User: What is the target, and what is its binding site like?

Advisor: The target is an archaeal GTP cyclohydrolase 1, possibly a single domain of it. The site spans helices, strands and loops, with hydrophobic and aromatic side chains alongside charged ones.

User: Here is the target sequence: MDEERVKKLVRELIIEVGEDPTREGLRETPERIANMYQEIFSGYDSDSELAVQFSEDSDVVVARDIQFYSMCEHHMLPFFGKIHIAYSPNGRVFGISKLVRLVEKYSKRLQIQERLTKNIADELYSQGVKGVVVLADAEHLCMKMRGVRNDATLSSSAFRGIYENKEDKESIMTLIRKRASDSAY

The starting design is a 68-residue minibinder: GRRREEERELARLRRRYRGWSKAQLILARLIAMQEFFENLPRMSWAERRASGRRLQRVIIVVFELMSQ

Predicted starting complex, target first:
């Protein structure tokens, strides 16, 4: 992203509004907006892969409550919530920080929630694990409905490999739903 | 309770933005969104939801006023 170009565009928006971009309250606004976009769209510039691996065998790995935010591509307004990832390794286990970076790679983009879950699941599955589950629960700030509660959540899911099978899917969903204090593996 | 508080906050924002042009409303929403994202790293989940509700009220009022 060209940060100087974005700052220029924001200054022009302020001028079009009929405001003075040099007044004290707005002097820093172009830089703050450009910095915001640099951060919230940094997923397009991610050059990190799931490269750090441990030679380890385990029946299942579960990472719960990964906080995320993203931008709805329909309105360019945020949605945010929690992502849960489970996978069955095939000789390689990934550190939690790498799973968090994987979430950020796909969430810090223009997105729809269903695609976000699919993107994460597809990349993790491409690493040769036996199966993947990705769940997302998020609030969407672009929802406008009369009488609709503003704290409603939308859930989406993606399943790959062994977890496409009904019995294995039900079993892994039960494990993921355990509270953090009960997260023995 | 929460419904009454929500209605009061929306009314406050409608008064604040009364007479604003569509371009001014777009800028106000953009600035509110920047403030939301700037504060996220320091927020608990509960604080993020509360901050999200505040931003949502701006979005609702801006959309409402731009549709007139």

How should I read the effects of edits?

Advisor: All structures and binding effects here are computed and would need testing by experiment. Every edit is to the binder, and each mutant is compared with the baseline, the best design so far.

User: What happens with L27F and L30Q?

Advisor: The pair is predicted to weaken binding. In the binder's second helix, Leu27 rests against target Ile14 and Val17, and Leu30 against target Ile33. The mutant cannot be placed reliably, so it is only an inference that a bulky ring or a polar amide suits this aliphatic patch poorly.

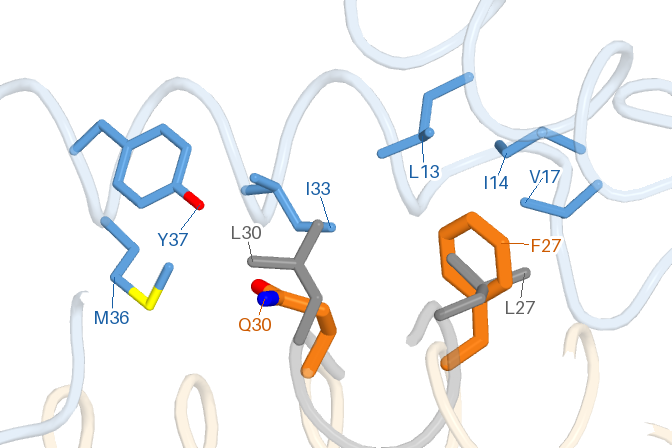
L27F and L30Q near target Ile14, Val17 and Ile33, with old side chains gray, new ones orange and target residues blue. Dashes in these pictures mark polar contacts in a single prediction; a bond that most other predictions lack is treated as absent in the text.

User: And L27F with Q56D?

Advisor: This is expected to reduce affinity greatly, and the binding arrangement is uncertain. Besides replacing Leu27 again, it puts an acid in the third helix, where Gln56 only grazes target His140, Leu141, Met143 and Asn150. Neither mutant carrying Phe27 isolates its effect.

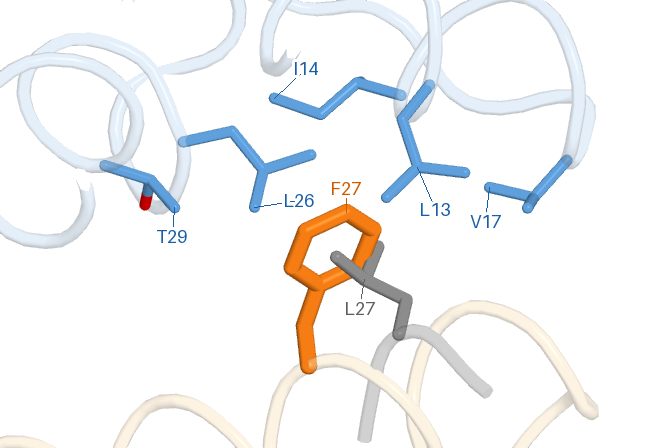
L27F beside target Ile14, Val17 and Leu26.

User: What about Q24N and R53Q?

Advisor: Weaker binding is predicted, with no dependable model of the complex. Neither Gln24 in the binder's second helix nor Arg53 in its third has a consistent target partner, so the contacts do not explain the loss.

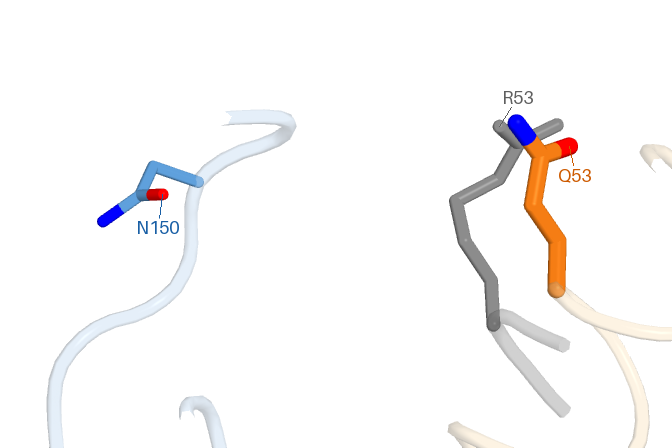
R53Q with target Asn150.

User: How do L13F and Q34A fare?

Advisor: They are expected to reduce affinity. Position 13, in the first helix, makes no lasting contact either way. In the second helix, Gln34 lies against target Arg32, Ile33 and Met36, while the shorter alanine no longer reaches Ile33. That lost packing may outweigh new contacts elsewhere, including a salt bridge from binder Glu38 to target Arg32.

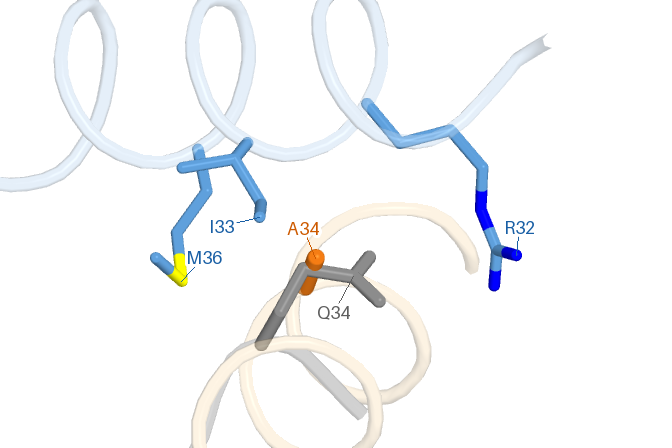
Q34A against target Arg32, Ile33 and Met36.

User: What do Q24L, R49D and R57M do?

Advisor: Together they are predicted to weaken binding sharply. Binder Gln24 and Arg57 lack steady contacts, but Arg49, in the third helix, forms salt bridges with target Glu139 and Asp151. Aspartate could turn that attraction into repulsion, though the mutant's contacts are unresolved.

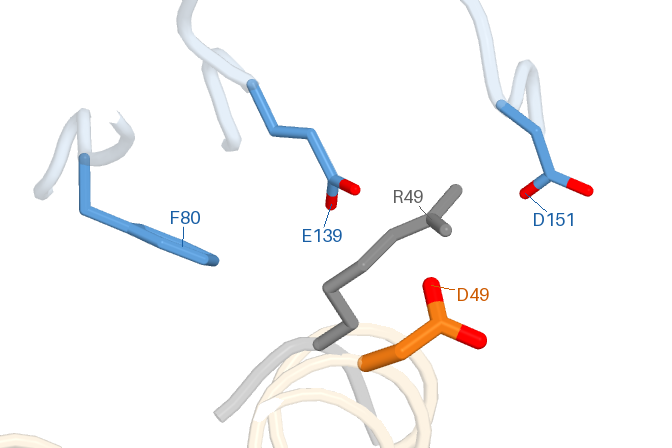
R49D near target Phe80, Glu139 and Asp151.

User: And M33S with R53Q?

Advisor: A large reduction in affinity is expected, and the binder finds no clear placement. Its Met33, in the second helix, nestles against target Met36, Met71 and Pro78. Small, polar serine probably serves this hydrophobic patch poorly, although R53Q may contribute too.

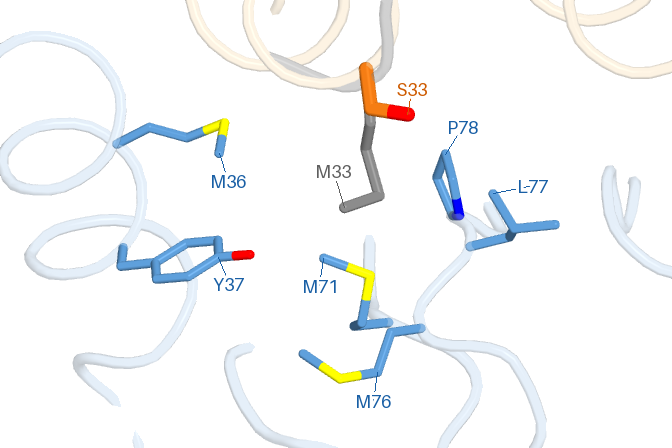
M33S among target Met36, Met71 and Pro78.

User: What comes of E6R, Q24F and L55N?

Advisor: This mutant is predicted to bind much more weakly. Of the original residues, only Leu55 in the third helix consistently touches the target, at Pro78 and Leu141. An amide is plausibly a poor match for those nonpolar neighbors, but no trustworthy structure supports that reading.

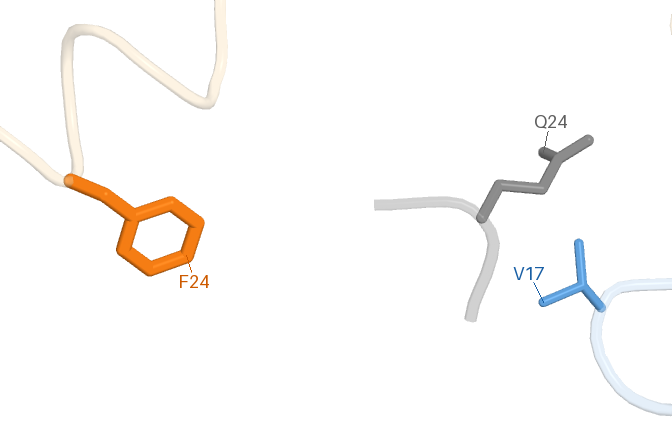
Q24F near target Val17, with the mutant laid onto the baseline's pose.

User: How about F37Y and Q56R?

Advisor: These are expected to enhance affinity, and the mutant becomes the baseline. In the second helix, Tyr37 keeps phenylalanine's contacts with target Met36, Ile40, Tyr69, Met71 and Pro78, and adds a hydrogen bond to the backbone of target Ser70.

Where glutamine only brushes the target, binder Arg56 hydrogen-bonds to the backbone of target His140 and Asn150, lies against Leu141 and forms a salt bridge with Asp151. Either edit, or both, could account for the gain.

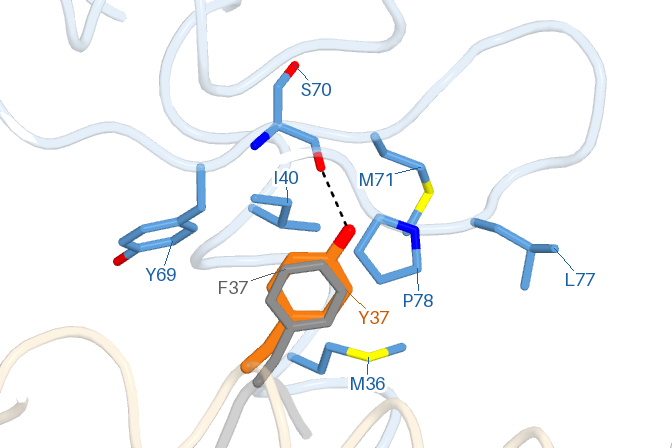
F37Y among target Met36, Tyr69, Ser70 and Met71.

User: From there, what do Q34Y and Y37A do?

Advisor: They are predicted to weaken binding severely, leaving the binder's position uncertain. Alanine can supply neither the ring packing nor the hydrogen bond of binder Tyr37. A tyrosine replacing Gln34 might also crowd target Arg32, Ile33 and Met36.

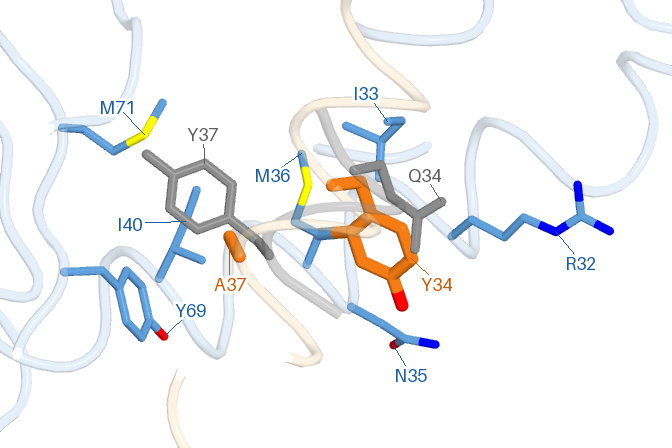
Y37A and Q34Y near target Arg32, Met36 and Tyr69.

User: What about A23V, Q34E and R56N?

Advisor: Expected affinity is greatly reduced, and no reliable complex emerges. Asparagine lacks the reach and charge that binder Arg56 uses around target Asn150 and Asp151. The other edits enlarge second-helix Ala23 beside target Val17 and put a charge near target Ile33, so the cause may be shared.

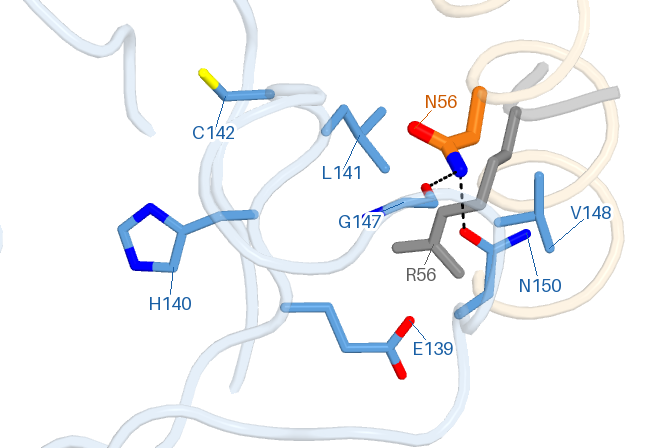
R56N near target His140, Leu141 and Asn150.

User: And L30V with M33W?

Advisor: Binding is predicted to weaken greatly. Valine shortens the side chain facing target Ile33, while tryptophan may be too large for methionine's place against target Met36, Met71, Leu77 and Pro78. Both ideas are tentative, since the new geometry is unclear.

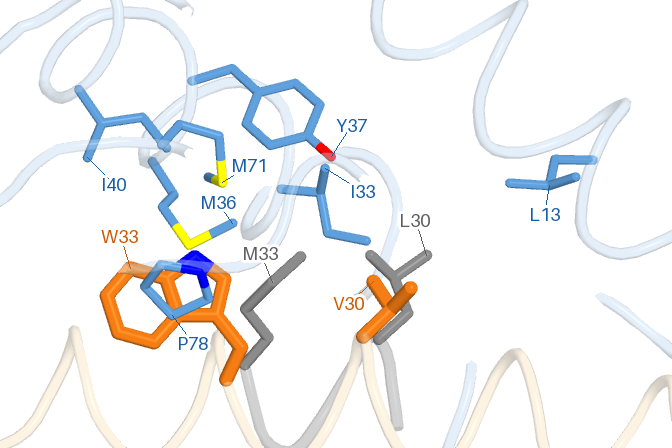
M33W and L30V near target Ile33, Met36, Met71 and Pro78.

User: How do L30M and R48W compare?

Advisor: They are expected to reduce affinity. Binder Met30 touches target Leu13 as well as Ile33. In the third helix, Trp48 adds contact with target Phe68 and Tyr69 but gives up arginine's hydrogen bond to Gln67. Binder Met33 also loses target Met36, so the broader coverage may come at the cost of fit nearby.

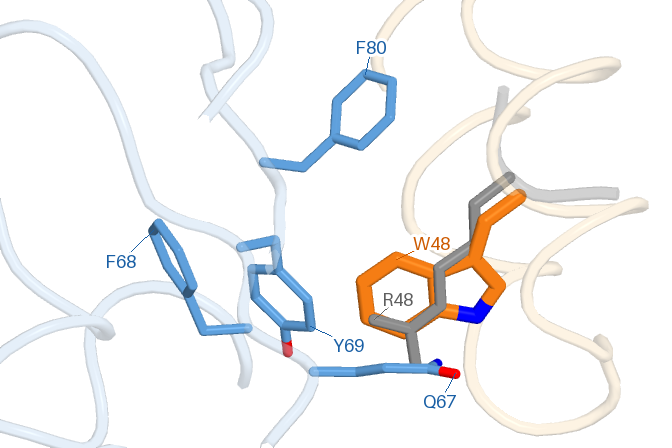
R48W beside target Gln67, Phe68, Tyr69 and Phe80.

User: What happens with L40A, R48L and F63Q?

Advisor: The combination is predicted to strengthen binding, and all three edits carry forward. Ala40, in the second helix, still touches target Tyr69. Leu48 keeps arginine's packing against target Gln67 and Phe80 without its hydrogen bond, and third-helix position 63 has no regular partner before or after.

Meanwhile, binder Pro41 meets target Tyr69, and target Gln67 gains a backbone hydrogen bond from binder Met43 and contact with binder Trp45. Smaller side chains may let this region settle closer.

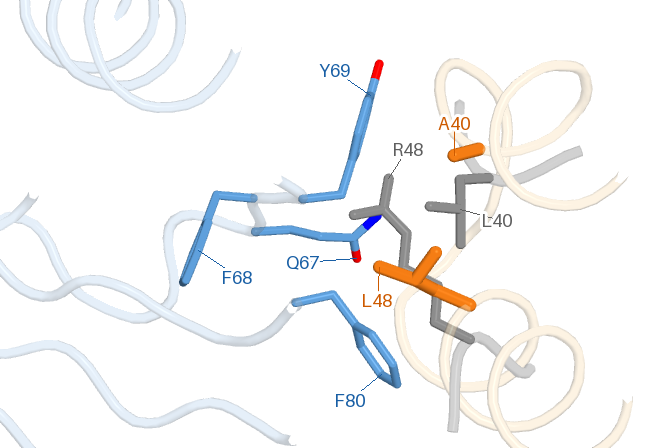
R48L and L40A near target Gln67, Tyr69 and Phe80.

User: And E6I with I59E?

Advisor: Reduced affinity is expected. Ile6 gives the first helix a new contact with target Val148. In the third helix, however, Ile59 sits against target Leu141 and Met145, whereas glutamate merely skims Leu77. Charge probably suits this greasy surface poorly. Binder Arg56 also trades its baseline salt bridge with target Glu139 for a hydrogen bond to the His140 backbone.

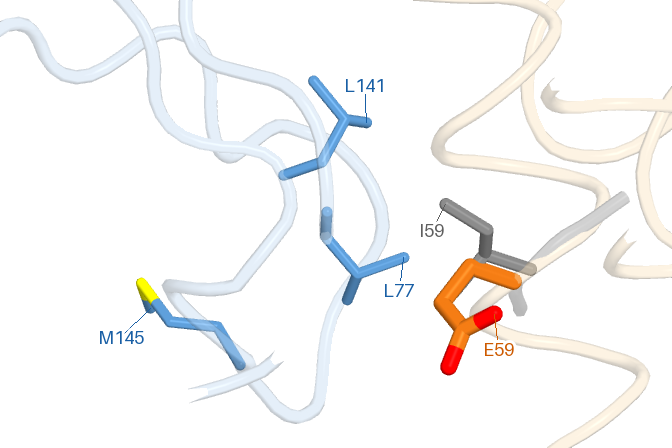
I59E near target Leu77, Leu141 and Met145.

User: What do M33V and P41D do?

Advisor: They are expected to enhance affinity, and both join the baseline. Val33 retains only target Pro78 from methionine's partners. Asp41, at the end of the second helix, keeps proline's contact with target Tyr69, hydrogen-bonds to it and forms a salt bridge with target Lys108. These polar gains may outweigh the lost packing and the nearby like charges of target Glu39 and Glu104, though neither edit is tested alone.

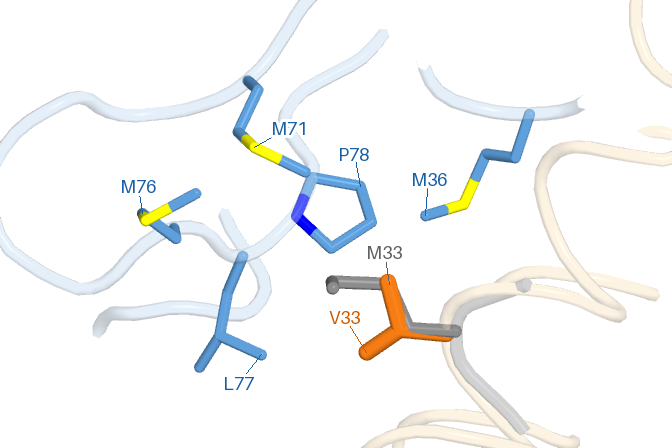
M33V near target Met36, Met71, Leu77 and Pro78.

User: How about F36Y, Y37F and D41E?

Advisor: Much weaker binding is predicted. In the second helix, Phe36 touches target Pro78 and Phe80, but tyrosine keeps only Pro78. Binder Phe37 preserves the ring packing without the hydrogen bond to target Ser70. Glu41 loses target Tyr69 and Lys108 while staying near acidic Glu39. Each edit looks conservative, yet each position gives up a specific interaction.

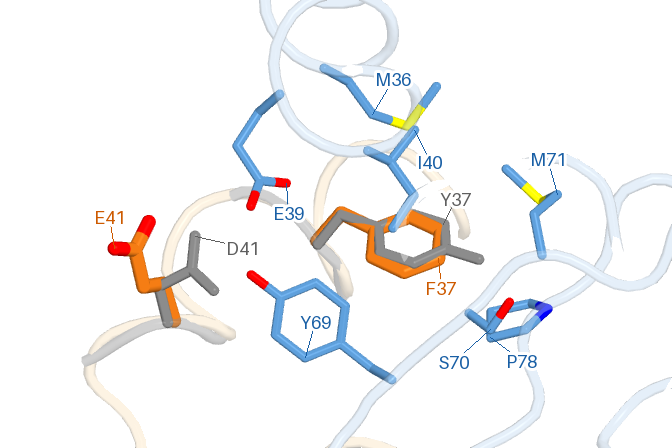
Y37F and D41E near target Glu39, Tyr69 and Ser70.

User: What comes of E35D and R49E?

Advisor: The pair is expected to reduce affinity. In the second helix, Asp35 gains a salt bridge to target Arg32 that glutamate lacks. Reversing the charge of binder Arg49, however, removes its bridge to target Glu139 and leaves only a glancing contact with Phe80, which may be the greater effect.

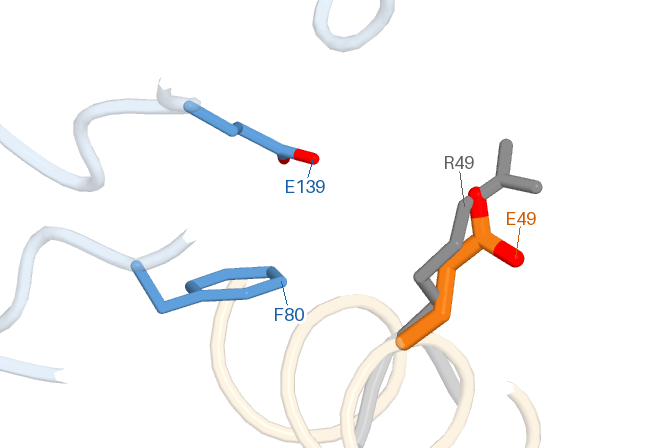
R49E beside target Phe80 and Glu139.

User: And A40G with R49W?

Advisor: These are predicted to weaken binding substantially. Binder Trp49 lies against target Phe80 and Glu139 but cannot form the salt bridge, and binder Trp45 loses its contact with Phe80. Gly40 hardly reaches target Tyr69 and may loosen its own helix. New contacts from binder Arg56 to target Lys144 and Asp151 apparently do not compensate.

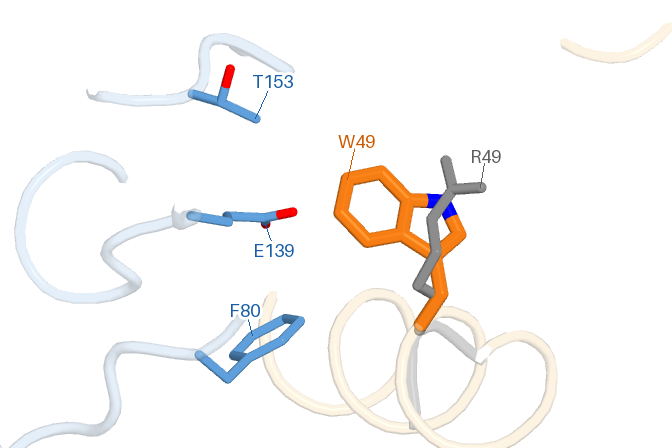
R49W beside target Phe80, Glu139 and Thr153.

User: Which design is best overall?

Advisor: The one carrying M33V, F37Y, L40A, P41D, R48L, Q56R and F63Q. It is predicted to bind far more strongly than the starting design, with a confidently modelled interface.

Its sequence is: GRRREEERELARLRRRYRGWSKAQLILARLIAVQEFYENADRMSWAELRASGRRLRRVIIVVQELMSQ

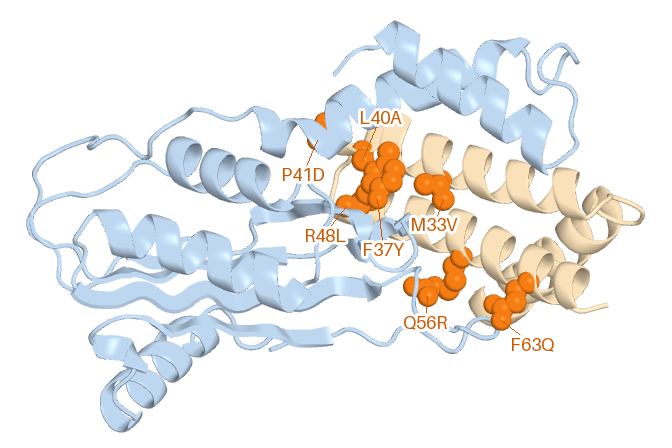
The whole final complex, with the target pale blue, the binder pale orange and side chains that differ from the start as orange spheres.

User: What does this target want from a binder?

Advisor: Since the edits come in groups, preferences at single positions are inferences. Along the binder's second helix, the predictions favor leucines at 27 and 30 against the target's aliphatic patch, a modest hydrophobic residue at 33, Gln34 and Phe36. They favor Tyr37 for both packing and a hydrogen bond to target Ser70, a small alanine at 40, and Asp41 facing target Tyr69 and Lys108.

Along the third helix, they favor Trp45 and Leu48 against target Gln67 and Phe80, Arg49 opposite target Glu139, and nonpolar Leu55 and Ile59 around target Leu141. Arginine is favored at 56, though its polar partners vary and it keeps only the Leu141 contact in the final design.

The predictions disfavor acids at 49, polar replacements at 30, 33, 55 and 59, large rings at 27, 33, 34, 48 and 49, and removing the hydroxyl or ring of binder Tyr37.